Sequence edits to a nanobody directed at ArcR

The target is the putative HTH-type transcriptional regulator ArcR from Halobacteria.

Target sequence: MTTDRTRDGVKTTERSFELVEHIQRRDGATLAELVSEFGLAKSTVYKHLSTLESHGYLEKEGEQYHVGLKFHHHGEYARLRKRGYRLAGRTVRDLAERTDEEADFVVENDGRTITVYESYHPKNSYREDLFATTSDLSHSGTYYHMHCTAAGKALLAELPDDRVEVVIERWGLPAHTENTITDRTALEDDLSLTRERGYAVAEEEYVDGLCAVGVAVSNPDGSPLGALGMSVPTYRRESEGLETEAAAVVIEAARDLETAIEADGGTGPRS

Starting nanobody, numbered sequentially along the chain: DVQLVESGGGLVQPGGSLRLSCAASESISSFKSLAWYRQGPGEQRELVAVIFEGNQAIYADSVKGRFTISRDNAKNMVYLLMSNLRPEDTAVYYCNRLNGEPWGQGTQVTVSS

Predicted structure:
């Protein structure tokens, strides 16, 4: 983990997060491995690890440190604290049941989307290979670049141009497939079409064989809350009107969710 | 129960126009979406156009730019204006709520030279 971060952050705090993220990526790590990889004194690494462990953010199993369940405690609070997020969970489940397709709700965070809710057909185990992380068996809590997913593009289409520029400067437009939009002008054209028609389309732009539609969900004040996405395998694309049918269902779900949020006075915290 | 009855189909030459009508037995102002579908010979029923509560509309690619869906809440009517018709538009056309049931009898559109 060697990054040149010229930030005004707290170095020890950043180091602790870097260790946690590295431990997650490796699916566990020993003290010796972390010392070697971070190039820090053993006592310094040990102090970080023991502090994180004492608060429940890491667990030690034999000689390996693993990410601890305290993060789950915080994560559950985070995704339940807004009523709009809670209502979105119900909407995602209903979408998946209606269509026999995979559906999700994502939220913009730091220029990427994070999946807050997902609902998969009983064949969810067949989808692990599509997201290519062996340590992540659930797609909830996964980050995605915004330019290569339908839900992400639906949210980008709601952002001002200068905000879209910040996203591109921070994260780039990395290619995931030969169909990924990697050109700034091409992306802007796609976002313009998205705004015009009211939904985004991703045709095998994140992973081969997967097409999706995405629709932004707004707070009552017009600001974006998140986006609903619905994916279909490419083989179903051969039917005329499949994109339009998927988009129609997701638009209706998004509008129903917005109505439910407005009727309940918005996305206020739990009391 | 809301009854939805389609009409306005017929025989038309390629390049011609038709307007389909869908009459509802009660108010449609509370419907979140209303749609036209079509089913050609030996084919599955497919979505052609949808109109949503705020009069936003979306269209299948095969009809985009040629068909226009509209609604008249005061008359409890949904319309499909079809122009520049092609032989492949030949189908029975149905009106319904998005993914609604039951289906009406539909109205036949035949595009033939």
């Amino acid at each position: 983990m060697t990054t040149d971060r010229t930030r005004d952050g707290v170095k020890t705090t950043e180091r602790s997060f870097e260790l946690v993220e590295h431990i997650q990526r490796r699916d566990g790590a020993t003290l010796a491995e972390l010392v070697s990889e971070f190039g820090l004194a053993k006592s310094t690494v040990y102090k970080h690890l023991s502090t994180l462990e004492s608060h429940g953010y890491l667990e030690k199993e034999g000689e390996q440190y693993h990410v601890g369940l305290k993060f789950h405690h915080h994560g559950e609070y985070a995704r339940l604290r807004k009523r709009g997020y809670r209502l979105a969970g119900r909407t995602v489940r209903d979408l998946a049941e209606r269509t026999d397709e995979e559906a999700d709700f994502v939220v913009e965070n730091d220029g990427r989307t994070i999946t807050v809710y997902e609902s998969y057909h009983p064949k969810n185990s067949y989808r692990e290979d599509l997201f290519a992380t062996t340590s992540d068996l659930s797609h909830s809590g996964t980050y995605y670049h915004m330019h290569c997913t339908a839900a992400g593009k639906a949210l980008l289409a709601e952002l001002p141009d200068d905000r879209v520029e910040v996203v591109i400067e921070r994260w780039g437009l990395p290619a995931h497939t030969e169909n990924t939009i990697t050109d700034r002008t091409a992306l802007e054209d796609d976002l313009s079409l998205t705004r015009e028609r009211g939904y985004a389309v991703a045709e095998e732009e994140y992973v081969d064989g997967l097409c999706a539609v995405g629709v932004a969900v707004s707070n009552p004040d017009g600001s974006p809350l998140g986006a609903l996405g619905m994916s279909v395998p490419t083989y179903r694309r051969e039917s005329e009107g499949l994109e339009t049918e998927a988009a129609a269902v997701v638009i209706e779900a998004a509008r129903d969710l917005e109505t439910a949020i407005e009727a309940d006075g918005g996305t206020g915290p739990r009391s | 129960d809301v009854q939805l009855v389609e009409s306005g189909g017929g025989l038309v030459q390629p390049g011609g126009s038709l307007r389909l009508s869908c009459a509802a037995s009660e108010s449609i102002s509370s419907f979140k979406s209303l749609a036209w579908y079509r089913q050609g010979p030996g084919e599955q029923r497919e979505l052609v156009a949808v109109i949503f509560e705020g009069n936003q509309a979306i269209y299948a690619d095969s009809v985009k730019g040629r068909f226009t869906i509209s609604r008249d809440n005061a008359k409890n009517m949904v319309y499909l204006l079809m122009s520049n018709l092609r032989p492949e538009d030949t189908a029975v056309y149905y009106c319904n709520r998005l993914n609604g049931e039951p289906w009406g009898q539909g109205t036949q559109v035949t595009v033939s030279s």

All structures and binding outcomes described here are predicted by computation, and none has been measured in a laboratory.

The binder bearing asparagine in place of Gly54 and methionine in place of Gln56, both in CDR2, is predicted to engage the target less tightly than the starting design. Gly54 has no lasting contact, and Gln56 only grazes target Arg197, Gly198, Ile251 and Arg255. The candidate cannot be placed reliably on the target, which these sparse contacts do not explain. The starting design remains the template, the best design so far and the basis for the next candidate.

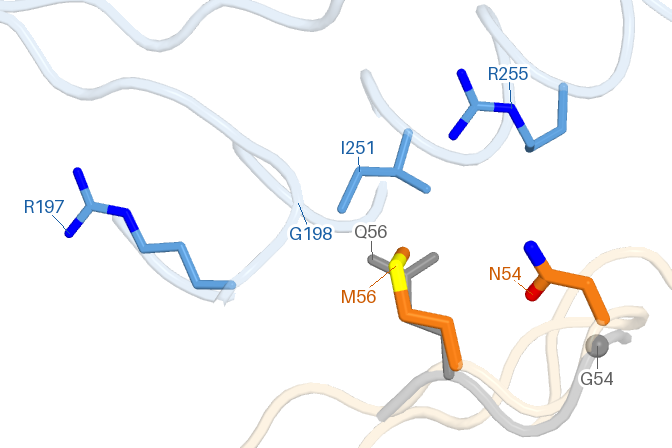
Methionine in place of Gln56 and asparagine in place of Gly54, with old side chains gray, new ones orange, and target Arg197, Gly198, Ile251 and Arg255 blue. These views use one predicted model apiece and draw its polar contacts as dashes; only those that persist from model to model count as bonds in the text.

Put simply, isoleucine in place of Gln56 makes the modelled binder stick far less tightly. No dependable binding arrangement emerges. A branched, nonpolar side chain may suit this peripheral site poorly, but glutamine's faint contacts do not account for so large a loss.

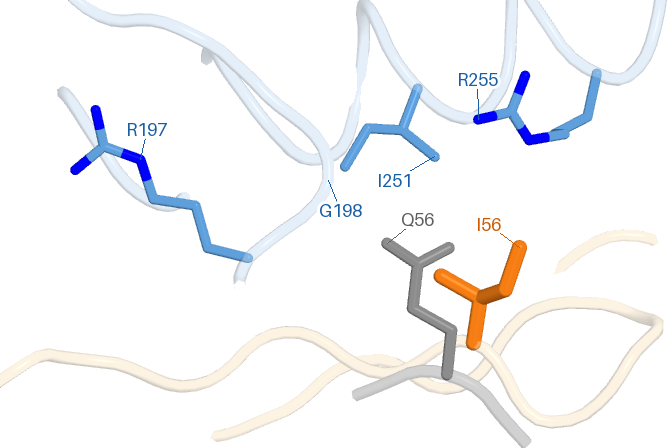
Isoleucine in place of Gln56, with target Arg197, Gly198, Ile251 and Arg255.

Consider threonine in place of Leu98 in CDR3, which greatly worsens predicted binding. The leucine rests against Ala248, Val249 and Glu252 on a target helix, whereas the candidate has no well-defined placement. Threonine, shorter and more polar, probably cannot cover this largely nonpolar patch.

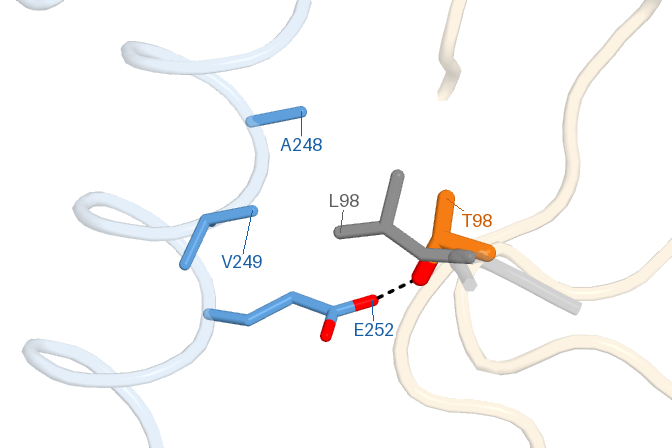
Threonine in place of Leu98, with target Ala248, Val249 and Glu252.

With glutamate in place of Ile58 in CDR2 and proline in place of Leu98, the computed association deteriorates sharply. Ile58 nestles among target Tyr199, Thr244, Ala247, Ala248 and Ile251, where burying a charge is likely to be costly. Proline removes the leucine side chain and may distort CDR3. Either edit could explain why the candidate finds no convincing fit.

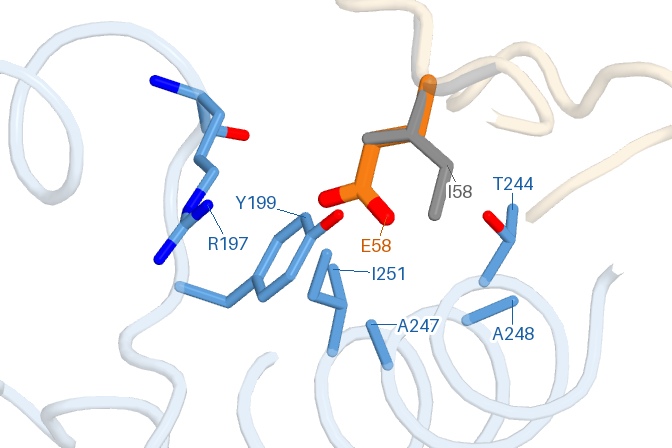
Glutamate in place of Ile58, laid onto the template's pose, with target Tyr199, Thr244, Ala247, Ala248 and Ile251.

The binder bearing arginine in place of Lys32, histidine in place of Gln56 and isoleucine in place of Asn99 is predicted to engage the target more tightly than the template does. In CDR1, Arg32 keeps lysine's salt bridge to target Asp256, and its broader head also lies against Glu252 and Arg255 and hydrogen-bonds to Thr259. In CDR3, Ile99 turns a glancing contact with target Val249 into nonpolar packing, while His56 in CDR2 merely brushes target Arg197. Elsewhere, binder Tyr37 gains a hydrogen bond to target Glu245, binder Val50 meets target Ala248, and the backbone of binder Leu98 hydrogen-bonds to target Arg98. No single edit can be credited, and all three enter the template.

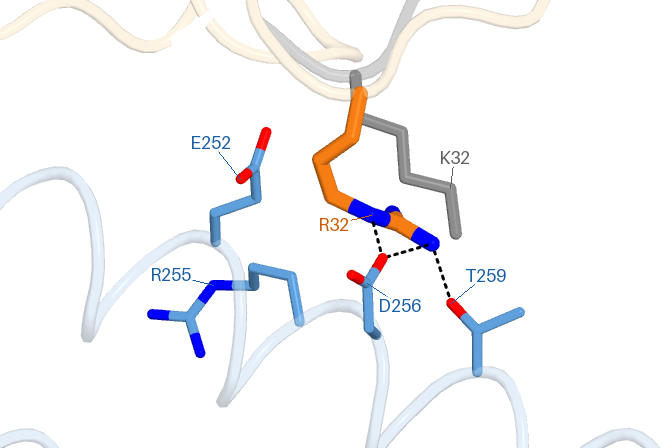
Arginine in place of Lys32, with target Glu252, Arg255, Asp256 and Thr259.

Aspartate in place of Gly54 makes the modelled binder stick more tightly. Where glycine offers no stable contact, the carboxylate forms a salt bridge with target Arg255. This charge pairing is the likely source of the gain, and the edit is carried forward.

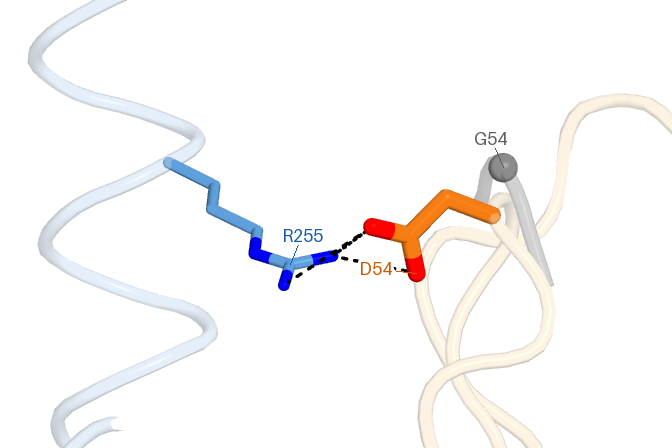
Aspartate in place of Gly54, with target Arg255.

Consider lysine in place of Arg32, aspartate in place of Glu53 and asparagine in place of Asp54, which together worsen predicted binding. Lys32 still lies against target Glu252 and Asp256, but the salt bridge to Asp256 and the hydrogen bond to Thr259 are gone. Neutral Asn54 gives up the salt bridge to target Arg255 and, like binder Asp53, only skims that residue. Binder Ile58 also shifts from target Tyr199 to Ile251. The lost polar bonds plausibly explain the decline, and the template stands.

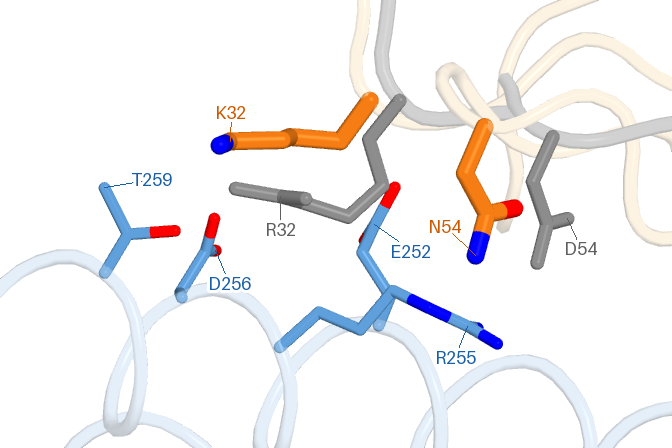
Lysine in place of Arg32 and asparagine in place of Asp54, with target Glu252, Arg255, Asp256 and Thr259.

With glutamine in place of Phe52 in CDR2, the computed association deteriorates severely. The ring spans target Ala248, Ile251, Glu252 and Arg255, and without it the binder's position is uncertain. A flexible, polar amide is presumably a poor substitute for a broad nonpolar face against this helix.

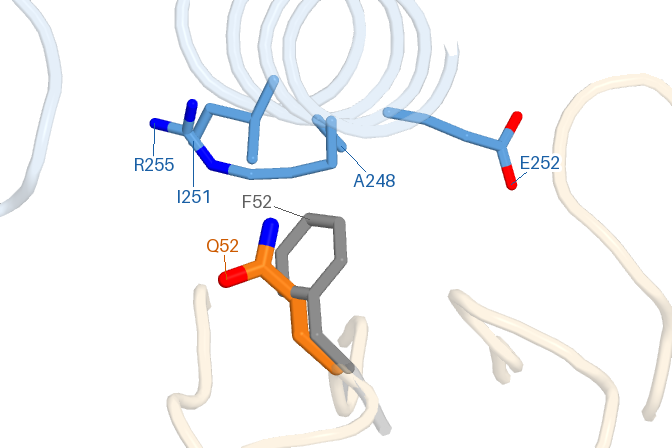
Glutamine in place of Phe52, with target Ala248, Ile251, Glu252 and Arg255.

The binder bearing threonine in place of Phe52 and glutamine in place of Glu53 is expected to engage the target far less tightly than the template does. Again no reliable complex results. Glu53 has no persistent contact in this template, so loss of the ring is the likelier cause, although the edits are not separated.

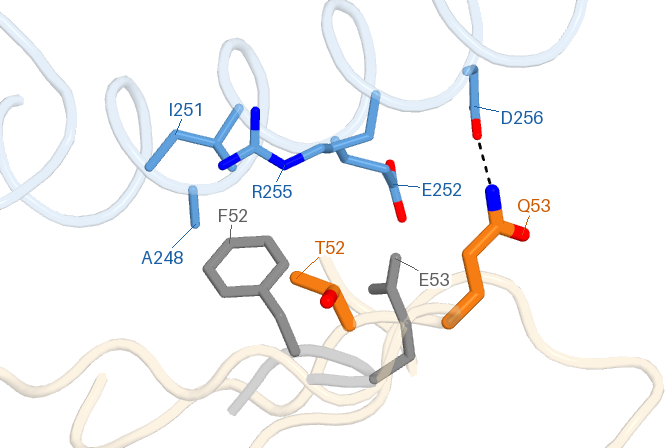
Threonine in place of Phe52 and glutamine in place of Glu53, with target Ala248, Ile251, Glu252, Arg255 and Asp256.

Put simply, glutamine in place of Arg32, isoleucine in place of Phe52 and valine in place of Ile99 make the modelled binder stick less tightly. Gln32 offers target Asp256 a hydrogen bond instead of a salt bridge, Ile52 retains only target Ala248 and Ile251, and Val99 meets target Glu245 instead of Val249. Binder His56 gains a hydrogen bond to target Arg255. Binder Ala60 reaches target Glu240, but binder Asp61 brings a like charge near that same residue. The loss is milder than with polar residues at position 52, which suggests that isoleucine preserves part of the ring's role.

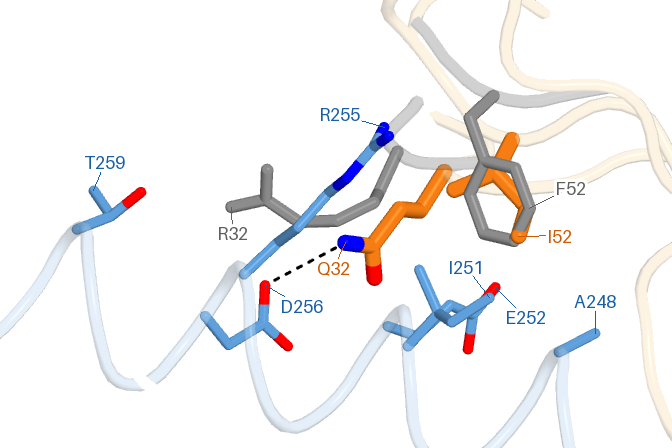
Glutamine in place of Arg32 and isoleucine in place of Phe52, with target Ala248, Ile251, Glu252, Arg255, Asp256 and Thr259.

Consider glycine in place of Asn55 and methionine in place of His56, both in CDR2, which improve predicted binding. Position 55 has no regular partner before or after. His56, which in this template hydrogen-bonds to the backbone of target Arg197, gives way to a methionine in light contact with target Arg197, Gly198, Ile251 and Arg255. Binder Ile58 loses contact with target Ala247. These contacts do not explain the gain, though glycine might ease the turn of the loop. Both edits join the template.

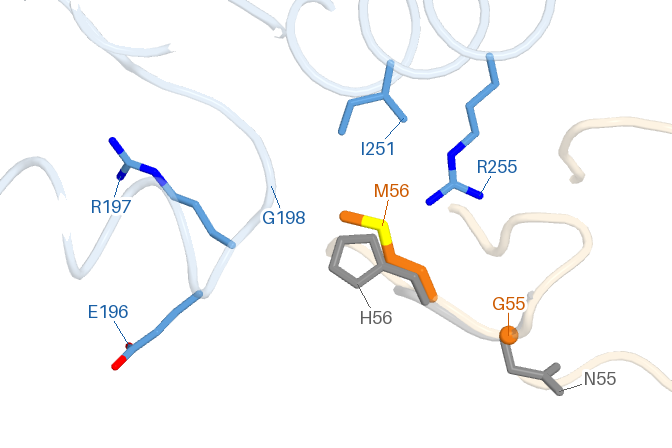
Methionine in place of His56 and glycine in place of Asn55, with target Glu196, Arg197, Gly198, Ile251 and Arg255.

With alanine in place of Ser33 in CDR1, the computed association seems to hold. Serine's hydrogen bond to target Glu252 is reduced to a faint touch, so that bond appears to contribute little. The template keeps serine.

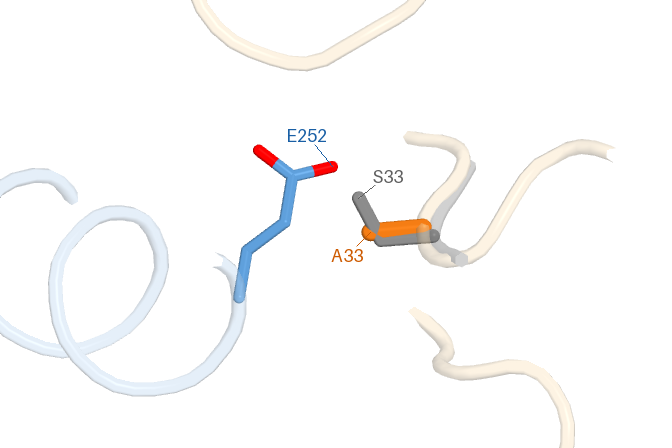
Alanine in place of Ser33, with target Glu252.

The binder bearing isoleucine in place of Phe31, aspartate in place of Glu53 and threonine in place of Ala57 is predicted to engage the target about as tightly as the template does. Positions 31 in CDR1 and 57 in CDR2 make no sustained contact in either form. Glu53 now has a salt bridge to target Arg255, which the shorter aspartate loses. Binder Phe52 also parts from that arginine, while binder Met56 settles against target Ile251, perhaps in compensation. The edits are not retained.

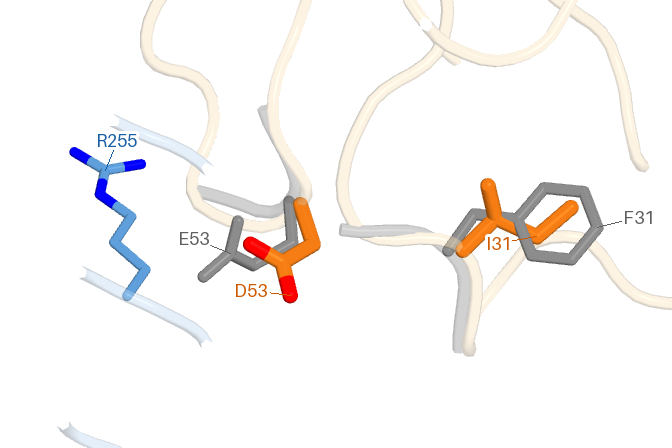
Aspartate in place of Glu53 and isoleucine in place of Phe31, with target Arg255.

Aspartate in place of Glu53, threonine in place of Ala57 and leucine in place of Ile58 leave the modelled binder sticking much as before. Positions 53 and 52 again lose their contacts with target Arg255. Leu58 keeps target Tyr199 and Ala248 and trades Thr244 for Ala247, suggesting that this site accepts a similar aliphatic side chain. The template is unchanged.

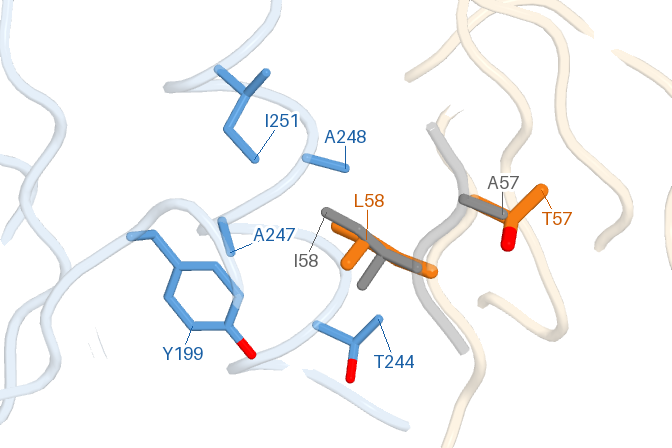
Leucine in place of Ile58 and threonine in place of Ala57, with target Tyr199, Thr244, Ala247, Ala248 and Ile251.

Consider leucine in place of both Val50 and Asp54 in CDR2, which greatly worsens predicted binding. In the template, Val50 sits against target Ala248 and Asp54 pairs with target Arg255, but the candidate cannot be positioned with confidence. Leu50 may crowd the helix and Leu54 cannot form a salt bridge, so either could be responsible.

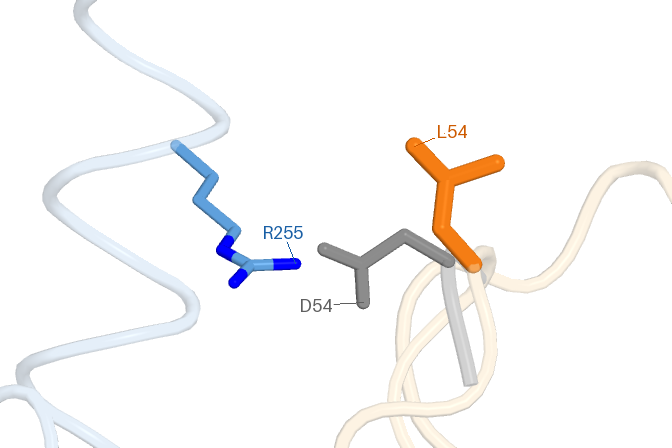
Leucine in place of Asp54, laid onto the template's pose, with target Arg255.

The best design overall carries Arg32, Asp54, Gly55, Met56 and Ile99. It is predicted to bind far better than the starting nanobody, and its interface is modelled with confidence.

Final sequence: DVQLVESGGGLVQPGGSLRLSCAASESISSFRSLAWYRQGPGEQRELVAVIFEDGMAIYADSVKGRFTISRDNAKNMVYLLMSNLRPEDTAVYYCNRLIGEPWGQGTQVTVSS

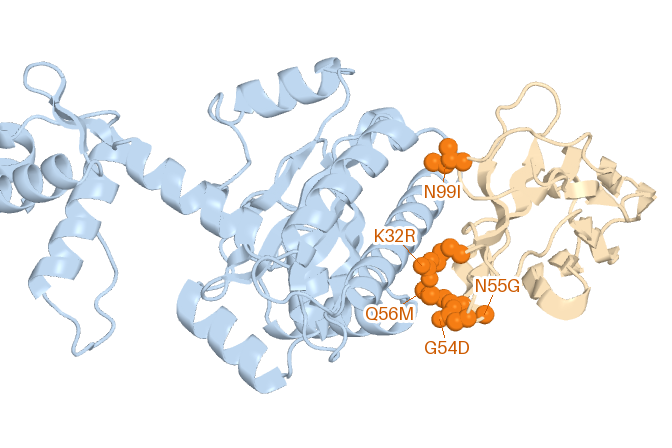
The whole final complex, with the target pale blue, the binder pale orange and side chains that differ from the start as orange spheres.

The predictions favor a binder that covers the target helix from Thr244 to Thr259, with nonpolar side chains along the first part and complementary charges further on. The nonpolar core calls for binder Phe52, Leu98 and isoleucine or leucine at 58, all around target Ala248, with binder Val50 and Ile99 alongside. For the charged part, the predictions favor aspartate at 54 facing target Arg255 and arginine at 32 facing target Asp256, although the arginine is tested only with other edits. From the binder's framework, Tyr37 and Leu47 meet target Glu245, and Ser62 hydrogen-bonds to target Glu240.

Binder positions 31, 33, 53 and 57 appear to tolerate modest changes, and Gly55 with Met56 is favored as a pair. The predictions disfavor polar replacements at 52 or 98 and isoleucine at 56. Less certainly, because the edits come in combination, they also disfavor a charge at 58, proline at 98, a larger side chain at 50 and removal of the acid at 54.